# Substitutions in a minibinder against an anti-sigma factor antagonist

Target, an anti-sigma factor antagonist: MLHDTPAPCRYLRTYRIHGCTVLEFHGEIDLAAAIEITPQLDVSTAPPEPLVAIDLTPVTFLDCSGLNLLCRAHRRITARYGNLQLVCSHPPALRLLRAARLTDTFHPVSALDEALDRLHPQAGGAAARGTARRQQARDNSG

Starting minibinder, 89 residues: MKIKDLSLEEAIELLKGNIFYNPSIPKSEAKKFFKESLKKYLKEKSKIEAIIAAANEFNRKHGGIISPEVGIDAADIFEEAIREVEEEQ

Predicted complex (target, then binder):
């Protein structure tokens, strides 16, 4: 009974593009926002080998609750052999990531296009998709 | 899910790993701040909404550049404060 499109909330817009799921965060991502986002984030990171971009471009404030939410996504995706890319160009959020020593975990990029390229490497992505001949039977692009 | 639909135990559990404070702040001072904030919000909000509002206010006041690696998890002092406010009623 799960939908491809999670229930909407004011802090999160979810959409799919090129076989990737984009989690676009909006506004002030504090504890209240994290509570509302978590169910949709869990749904989006539940499939095997999830390809996920978290886009913080519309975020105006991020605190430790927001960081914990990013770490939750990272743990869930890593456990499922997926790939997570983080889009963040907001200077206070970047400073928070550095202070938490999370820059080497997330390697944030400044634009969604760059994040999507990292999820689908050009020739390397084709090679990965070539070895995914088994995944073709389960690939949502079929 | 709306915040006010959470049970008290669910709300307390959600505080774990989400709010941190600078180790330079005494535990008693941090607890006092949260407790005063909680009492303030209880005047106009449900218990669950007040707890979350007080936690957000705490985080904005004390949360600077604070992460699990360098900060102290505030969940224990919040739980203590919540229980104390309940006993005062």
């Amino acid at each position: 009974m799960l939908h491809d499109t999670p229930a909407p909330c004011r802090y999160l817009r979810t959409y799919r593009i090129h076989g990737c799921t984009v989690l676009e965060f909006h506004g002030e991502i504090d504890l209240a926002a994290a509570i509302e986002i978590t169910p949709q984030l869990d749904v989006s990171t539940a499939p095997p080998e999830p390809l996920v971009a978290i886009d913080l471009t519309p975020v105006t404030f991020l605190d430790c609750s927001g960081l914990n939410l990013l770490c939750r996504a990272h743990r869930r995706i890593t456990a499922r052999y997926g790939n997570l890319q983080l889009v963040c160009s907001h200077p206070p959020a970047l400073r928070l990531l550095r202070a938490a020593r999370l820059t080497d975990t997330f390697h944030p990029v400044s634009a969604l296009d760059e994040a999507l390229d990292r999820l689908h490497p050009q020739a390397g992505g084709a090679a990965a998709r070539g070895t995914a001949r088994r995944q073709q039977a389960r690939d949502n692009s079929g | 899910m709306k915040i006010k639909d959470l049970s008290l135990e669910e709300a307390i559990e959600l505080l774990k790993g989400n709010i941190f404070y600078n180790p330079s702040i005494p535990k008693s001072e941090a607890k006092k701040f949260f407790k005063e904030s909680l009492k303030k919000y209880l005047k106009e909000k449900s218990k669950i909404e007040a707890i979350i509002a007080a936690a957000n206010e705490f985080n904005r006041k004390h949360g600077g550049i604070i992460s699990p690696e360098v900060g102290i998890d505030a969940a224990d002092i919040f739980e203590e404060a919540i229980r104390e406010v309940e006993e005062e009623q």

The site on the target comprised a hydrophobic helical patch (L31, A32, I35), acidic loop residues (E28, D30, D63) with F61 nearby, and helical surfaces around C64, S65 and N68 and around L96 and A99. The starting binder met it through helices 1, 3 and 4 and several loops.

Every statement about binding here rests on a prediction, and the structures too were computed rather than measured. Each round modified the current lead, initially the starting design. Substitutions always refer to binder residues.

## The polar contacts and their neighbors

Round 1 introduced N18→F + N59→R. N18 had touched target L31 and hydrogen-bonded to S65 and N68, while N59 had hydrogen-bonded to target D63. The pair was predicted to destabilize the complex severely, and no reliable pose emerged. Bulky replacements for two hydrogen-bonding residues probably fitted poorly, though their effects could not be separated.

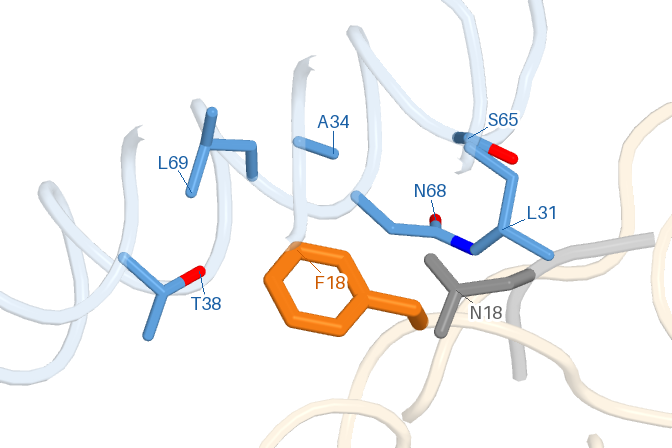
N18→F near target L31, S65 and N68, with the old side chain gray, the new one orange and target residues blue. In every panel, a dashed line is a polar contact in that particular model; the text follows the consensus of the predictions, so the two can differ.

Round 2 tested R60→V + S67→R. R60 had formed salt bridges with target E28 and D30 and rested against F61; S67 had touched target A100. The variant came out behind in the prediction, its placement uncertain. Valine cannot form salt bridges, a plausible cost, but the new arginine may also have contributed.

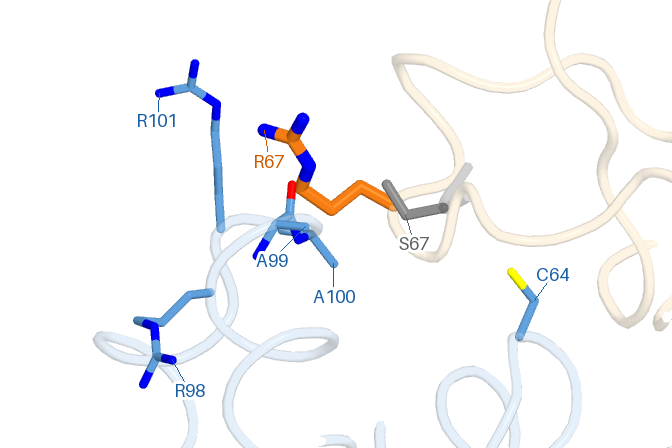
S67→R overlaid on the earlier pose, near target C64, A100 and R101.

In round 3, L15→K replaced a helix 1 leucine that only grazed target L31. It was predicted to be highly damaging, and the binder could not be placed reliably. So slight a contact does not explain this; the leucine may have supported the binder's own fold.

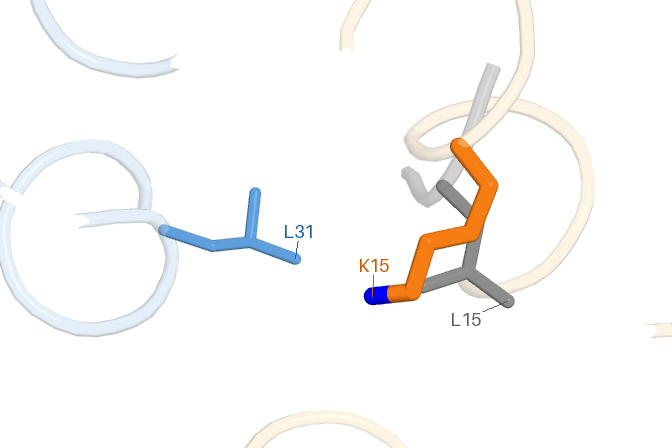
L15→K beside target L31.

Round 4 made N56→E in helix 3, where asparagine had lain against target D30 and hydrogen-bonded to the L31 backbone. A much weaker binder was expected. No dependable pose was obtained, but the longer glutamate may have overshot the backbone while bringing charge toward D30.

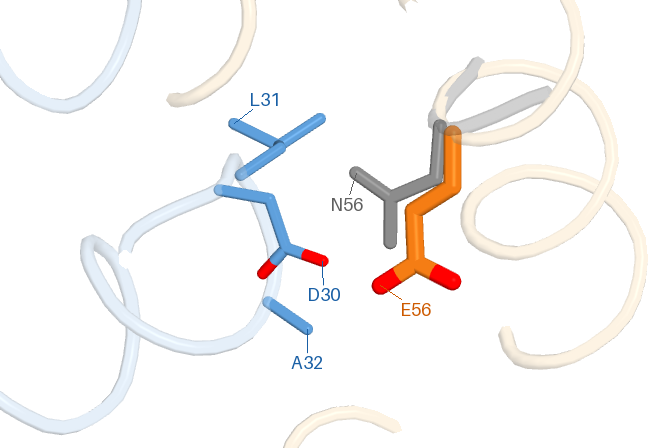
N56→E overlaid on the earlier pose, with target D30, L31 and A32.

## The surface around target C64 and N68

Round 5 combined F20→Y + I66→F at two loop positions that both contacted target C64. The combination was predicted to impair binding and left the pose unresolved. Either enlarged side chain could have crowded this surface.

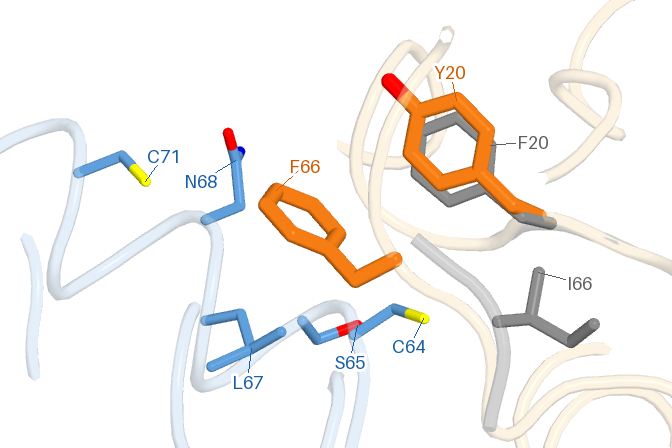
F20→Y + I66→F overlaid on the earlier pose, near target C64, S65 and N68.

Round 6 placed G17→Y in helix 1, at a glycine with a backbone hydrogen bond to target N68. The variant came out ahead in the prediction and became the current lead. The bond persisted while the pose shifted: binder F20 gained contact with target N68, binder N18 lost its packing and backbone bond with target S65, and binder I19 left target L31. The tyrosine ring made no steady target contact, so the benefit may have come from the shift or from replacing a flexible glycine in a helix.

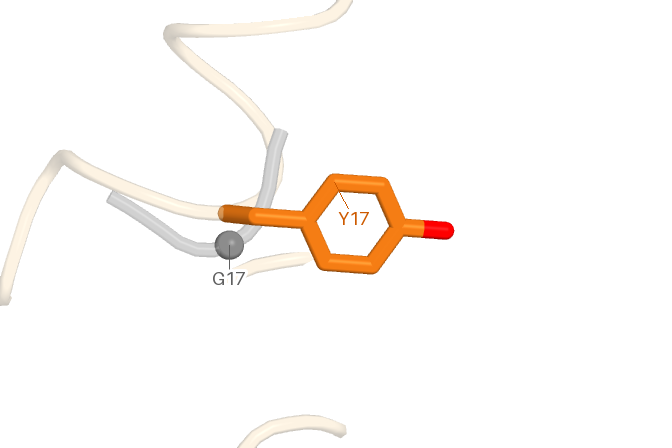
G17→Y, with no target residue close enough to be drawn.

## Helix 3 at target D30 and D63, and outlying positions

Round 7 applied K2→R + N56→S. K2 had no lasting target contact, whereas N56 touched target D30 and L31 and bonded to the L31 backbone. Together they were predicted to destabilize the complex. R2 stayed off the target, and S56 kept contact with D30 but exchanged its L31 interactions for a bond to the A32 backbone. Binder I65 also left target L96. Serine was possibly too short to engage L31.

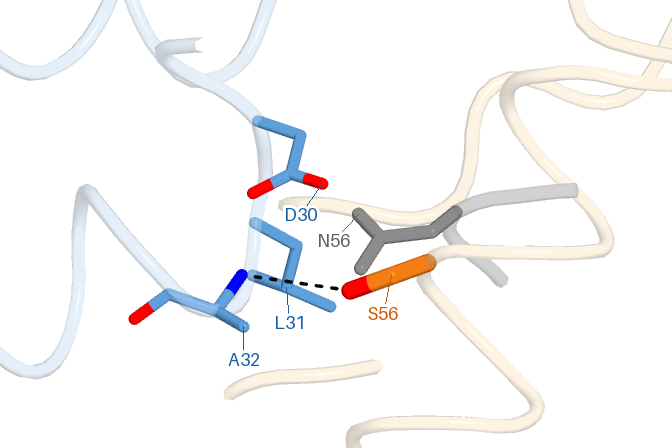
N56→S with target D30, L31 and A32.

In round 8, N56→D altered the same asparagine, again bonded to the target L31 backbone. This substitution was predicted to improve binding and was carried forward. Aspartate kept the packing against D30 and L31 and hydrogen-bonded to the backbones of both L31 and A32. A short carboxylate suits the free backbone NH groups at the start of a helix, which apparently outweighed repulsion from nearby target D30 and D63. Glutamate carried the same charge, so reach probably mattered.

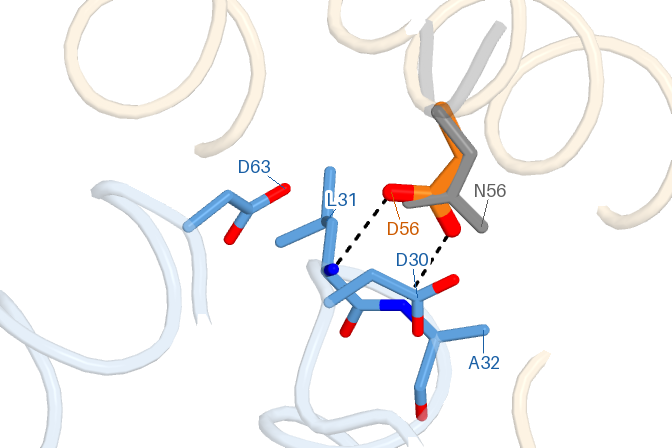
N56→D with target D30, L31, A32 and D63.

Round 9 examined N59→L, at an asparagine that now only brushed target D63. The variant fell far behind in the prediction and had no trustworthy pose. The marginal contact explains little, although leucine may be a poor neighbor for a carboxylate.

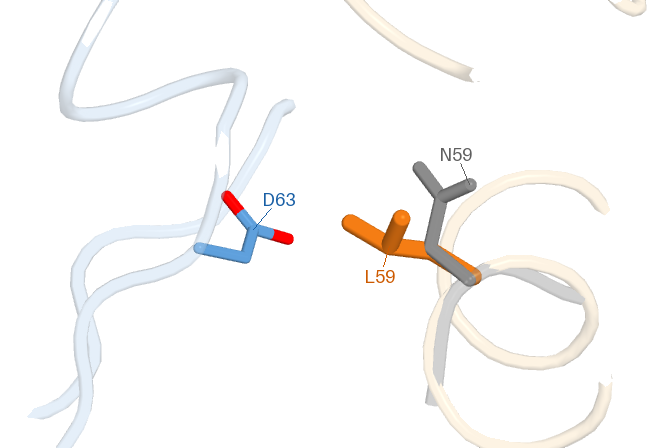
N59→L overlaid on the earlier pose, beside target D63.

Round 10 paired N22→S + I72→V, in a loop and helix 4 respectively, neither in steady contact with the target. The pair was predicted to be advantageous, and both joined the current lead. The new residues also stayed off the target, while binder R60 gained packing against target D30. The effect was presumably indirect and could not be assigned to either substitution.

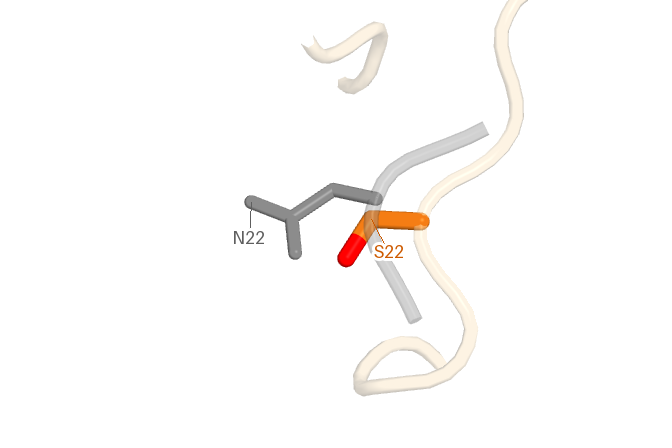
N22→S, with no target residue near enough to be shown.

Round 11 introduced K40→R + D56→S. K40, in helix 2, had no stable target contact; D56 held the backbone of target L31 and A32. Binding was predicted to be greatly impaired. R40 found no steady partner on the target, and S56 only skimmed it. Binder R60 lost its packing against target D30, as did binder I65 against target L96. The missing backbone bonds were the likeliest cause.

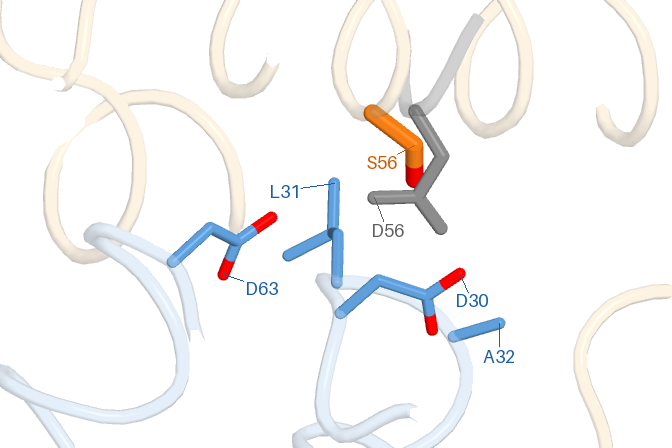
D56→S with target D30, L31, A32 and D63.

## The binder loops and the face of helix 3

Round 12 made I66→P at a loop residue that by then lacked steady target contact. Proline was predicted to destabilize the complex strongly. Although it touched target C64, binder N18 lost a hydrogen bond to target S65 and binder R60 lost packing against target D30. Its constrained backbone may have reshaped the loop and displaced other contacts.

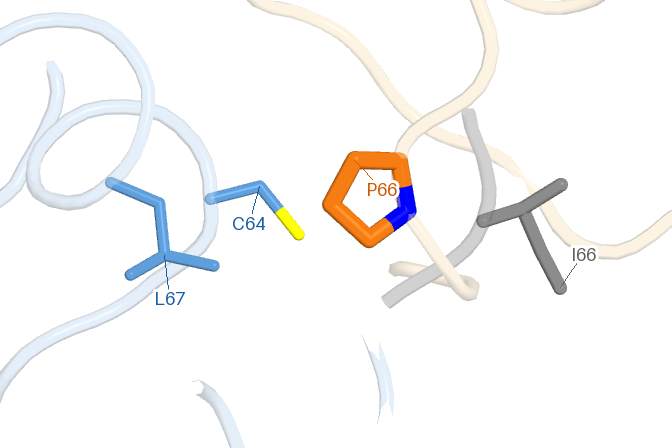
I66→P near target C64 and L67, with the old binder overlaid on the new pose.

Round 13 tested D56→S alone, replacing the aspartate bonded to target L31 and A32. The result was expected to be a far weaker binder, and its pose was uncertain. Serine was thus enough for a large predicted loss without K40→R, consistent with an anchoring role for aspartate.

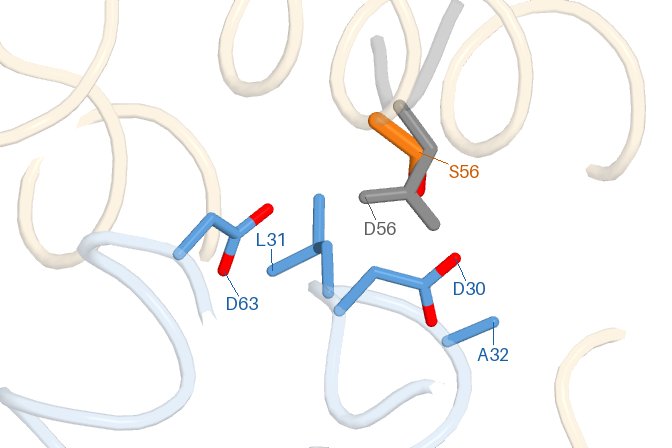
D56→S beside target D30, L31, A32 and D63.

In round 14, F20→Y added a hydroxyl to the ring lying against target C64 and S65. It was predicted to be very damaging, and no reliable arrangement was found. The hydroxyl may have lacked room or a hydrogen-bonding partner.

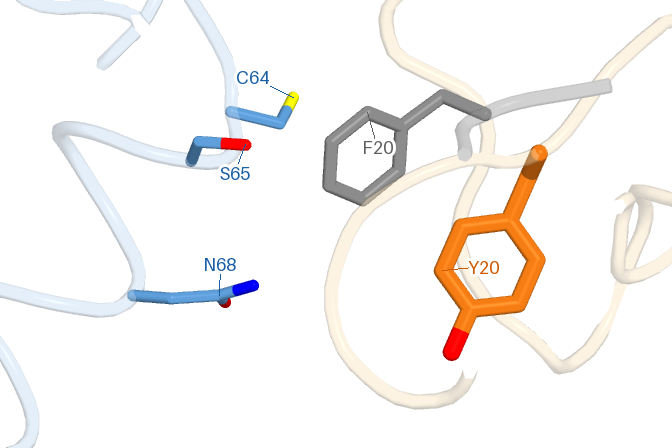
F20→Y overlaid on the earlier pose, with target C64, S65 and N68.

Round 15 tried R60→F at the arginine that paired with target E28 and D30 and touched F61. The variant came out far behind in the prediction, without a well-defined pose. A ring could in principle pack against F61 but cannot form salt bridges, suggesting, as round 2 did, that positive charge mattered here.

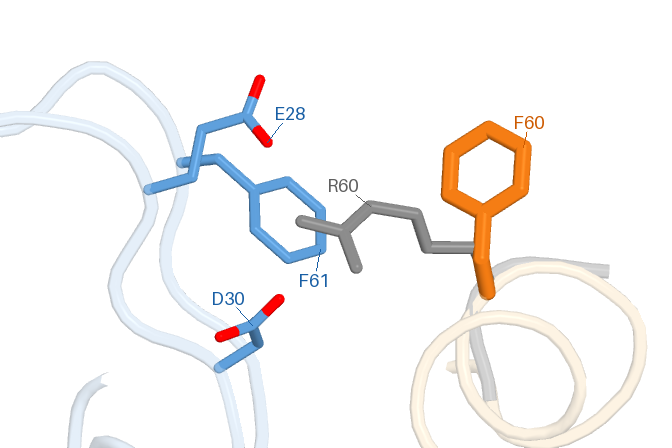
R60→F overlaid on the earlier pose, with target E28, D30 and F61.

Round 16 placed I52→W in helix 3, where isoleucine nestled against target L31, A32 and I35. The substitution was predicted to impair binding sharply. The new contacts could not be established, but tryptophan was probably too large for this close-fitting patch.

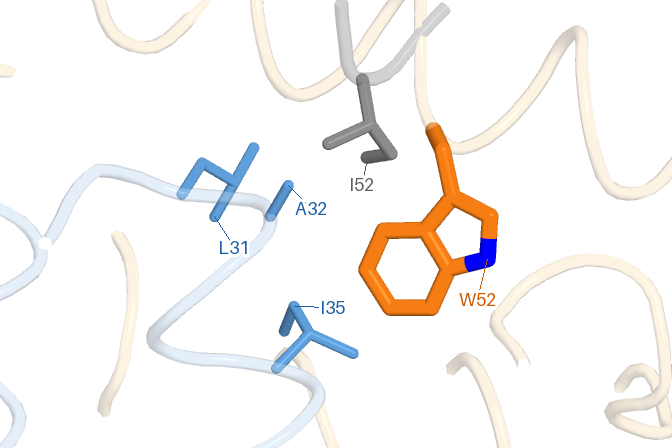
I52→W with target L31, A32 and I35.

Round 17 used F20→L to replace the ring contacting target C64 and S65 with a smaller aliphatic group. A much weaker binder was predicted. L20 made no steady target contact, and binder I65 separated from target L96 and A99. Taken with the tyrosine result, this suggested a need for both the reach and the nonpolar tip of phenylalanine.

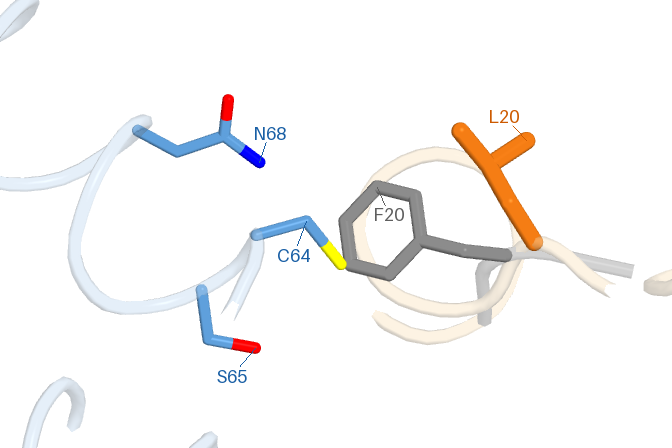
F20→L with target C64, S65 and N68.

## The interface as a whole

The best design carried G17→Y + N22→S + N56→D + I72→V and came out far ahead of the start in the prediction, with a confidently modelled interface.

Final sequence: MKIKDLSLEEAIELLKYNIFYSPSIPKSEAKKFFKESLKKYLKEKSKIEAIIAAADEFNRKHGGIISPEVGVDAADIFEEAIREVEEEQ

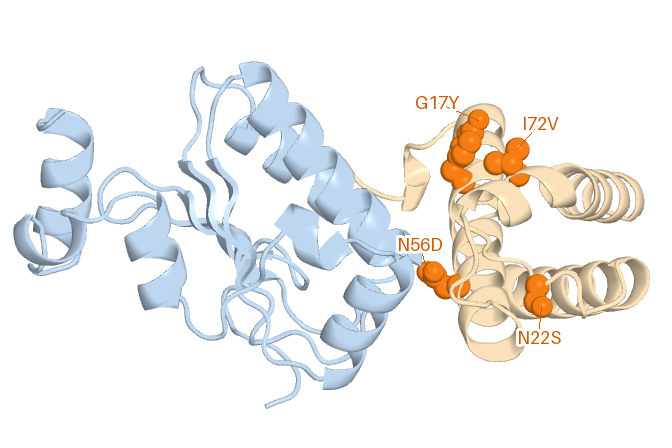
The final complex, with the target pale blue, the binder pale orange and side chains that differ from the start as orange spheres.

Against this target, the predictions favored a helix 3 with three distinct contacts: a compact hydrophobic residue at 52 against target L31, A32 and I35; aspartate at 56 bonding to the L31 and A32 backbone; and arginine at 60 pairing with target E28 and D30. They also favored phenylalanine at 20 against target C64 and S65, and tyrosine over glycine at 17. Binder N18 supplied hydrogen bonds to target S65 and N68, though it was never varied alone. Hydrophobic binder residues completed the modelled interface but went untested: I3, L6 and L14 against target I35, and I65 against target L96 and A99.

The predictions disfavored tryptophan at 52, serine or glutamate at 56, a nonpolar residue at 60, and tyrosine or leucine at 20. They also argued against lysine at 15, leucine at 59 and proline at 66, so positions with little target contact were not necessarily free to change.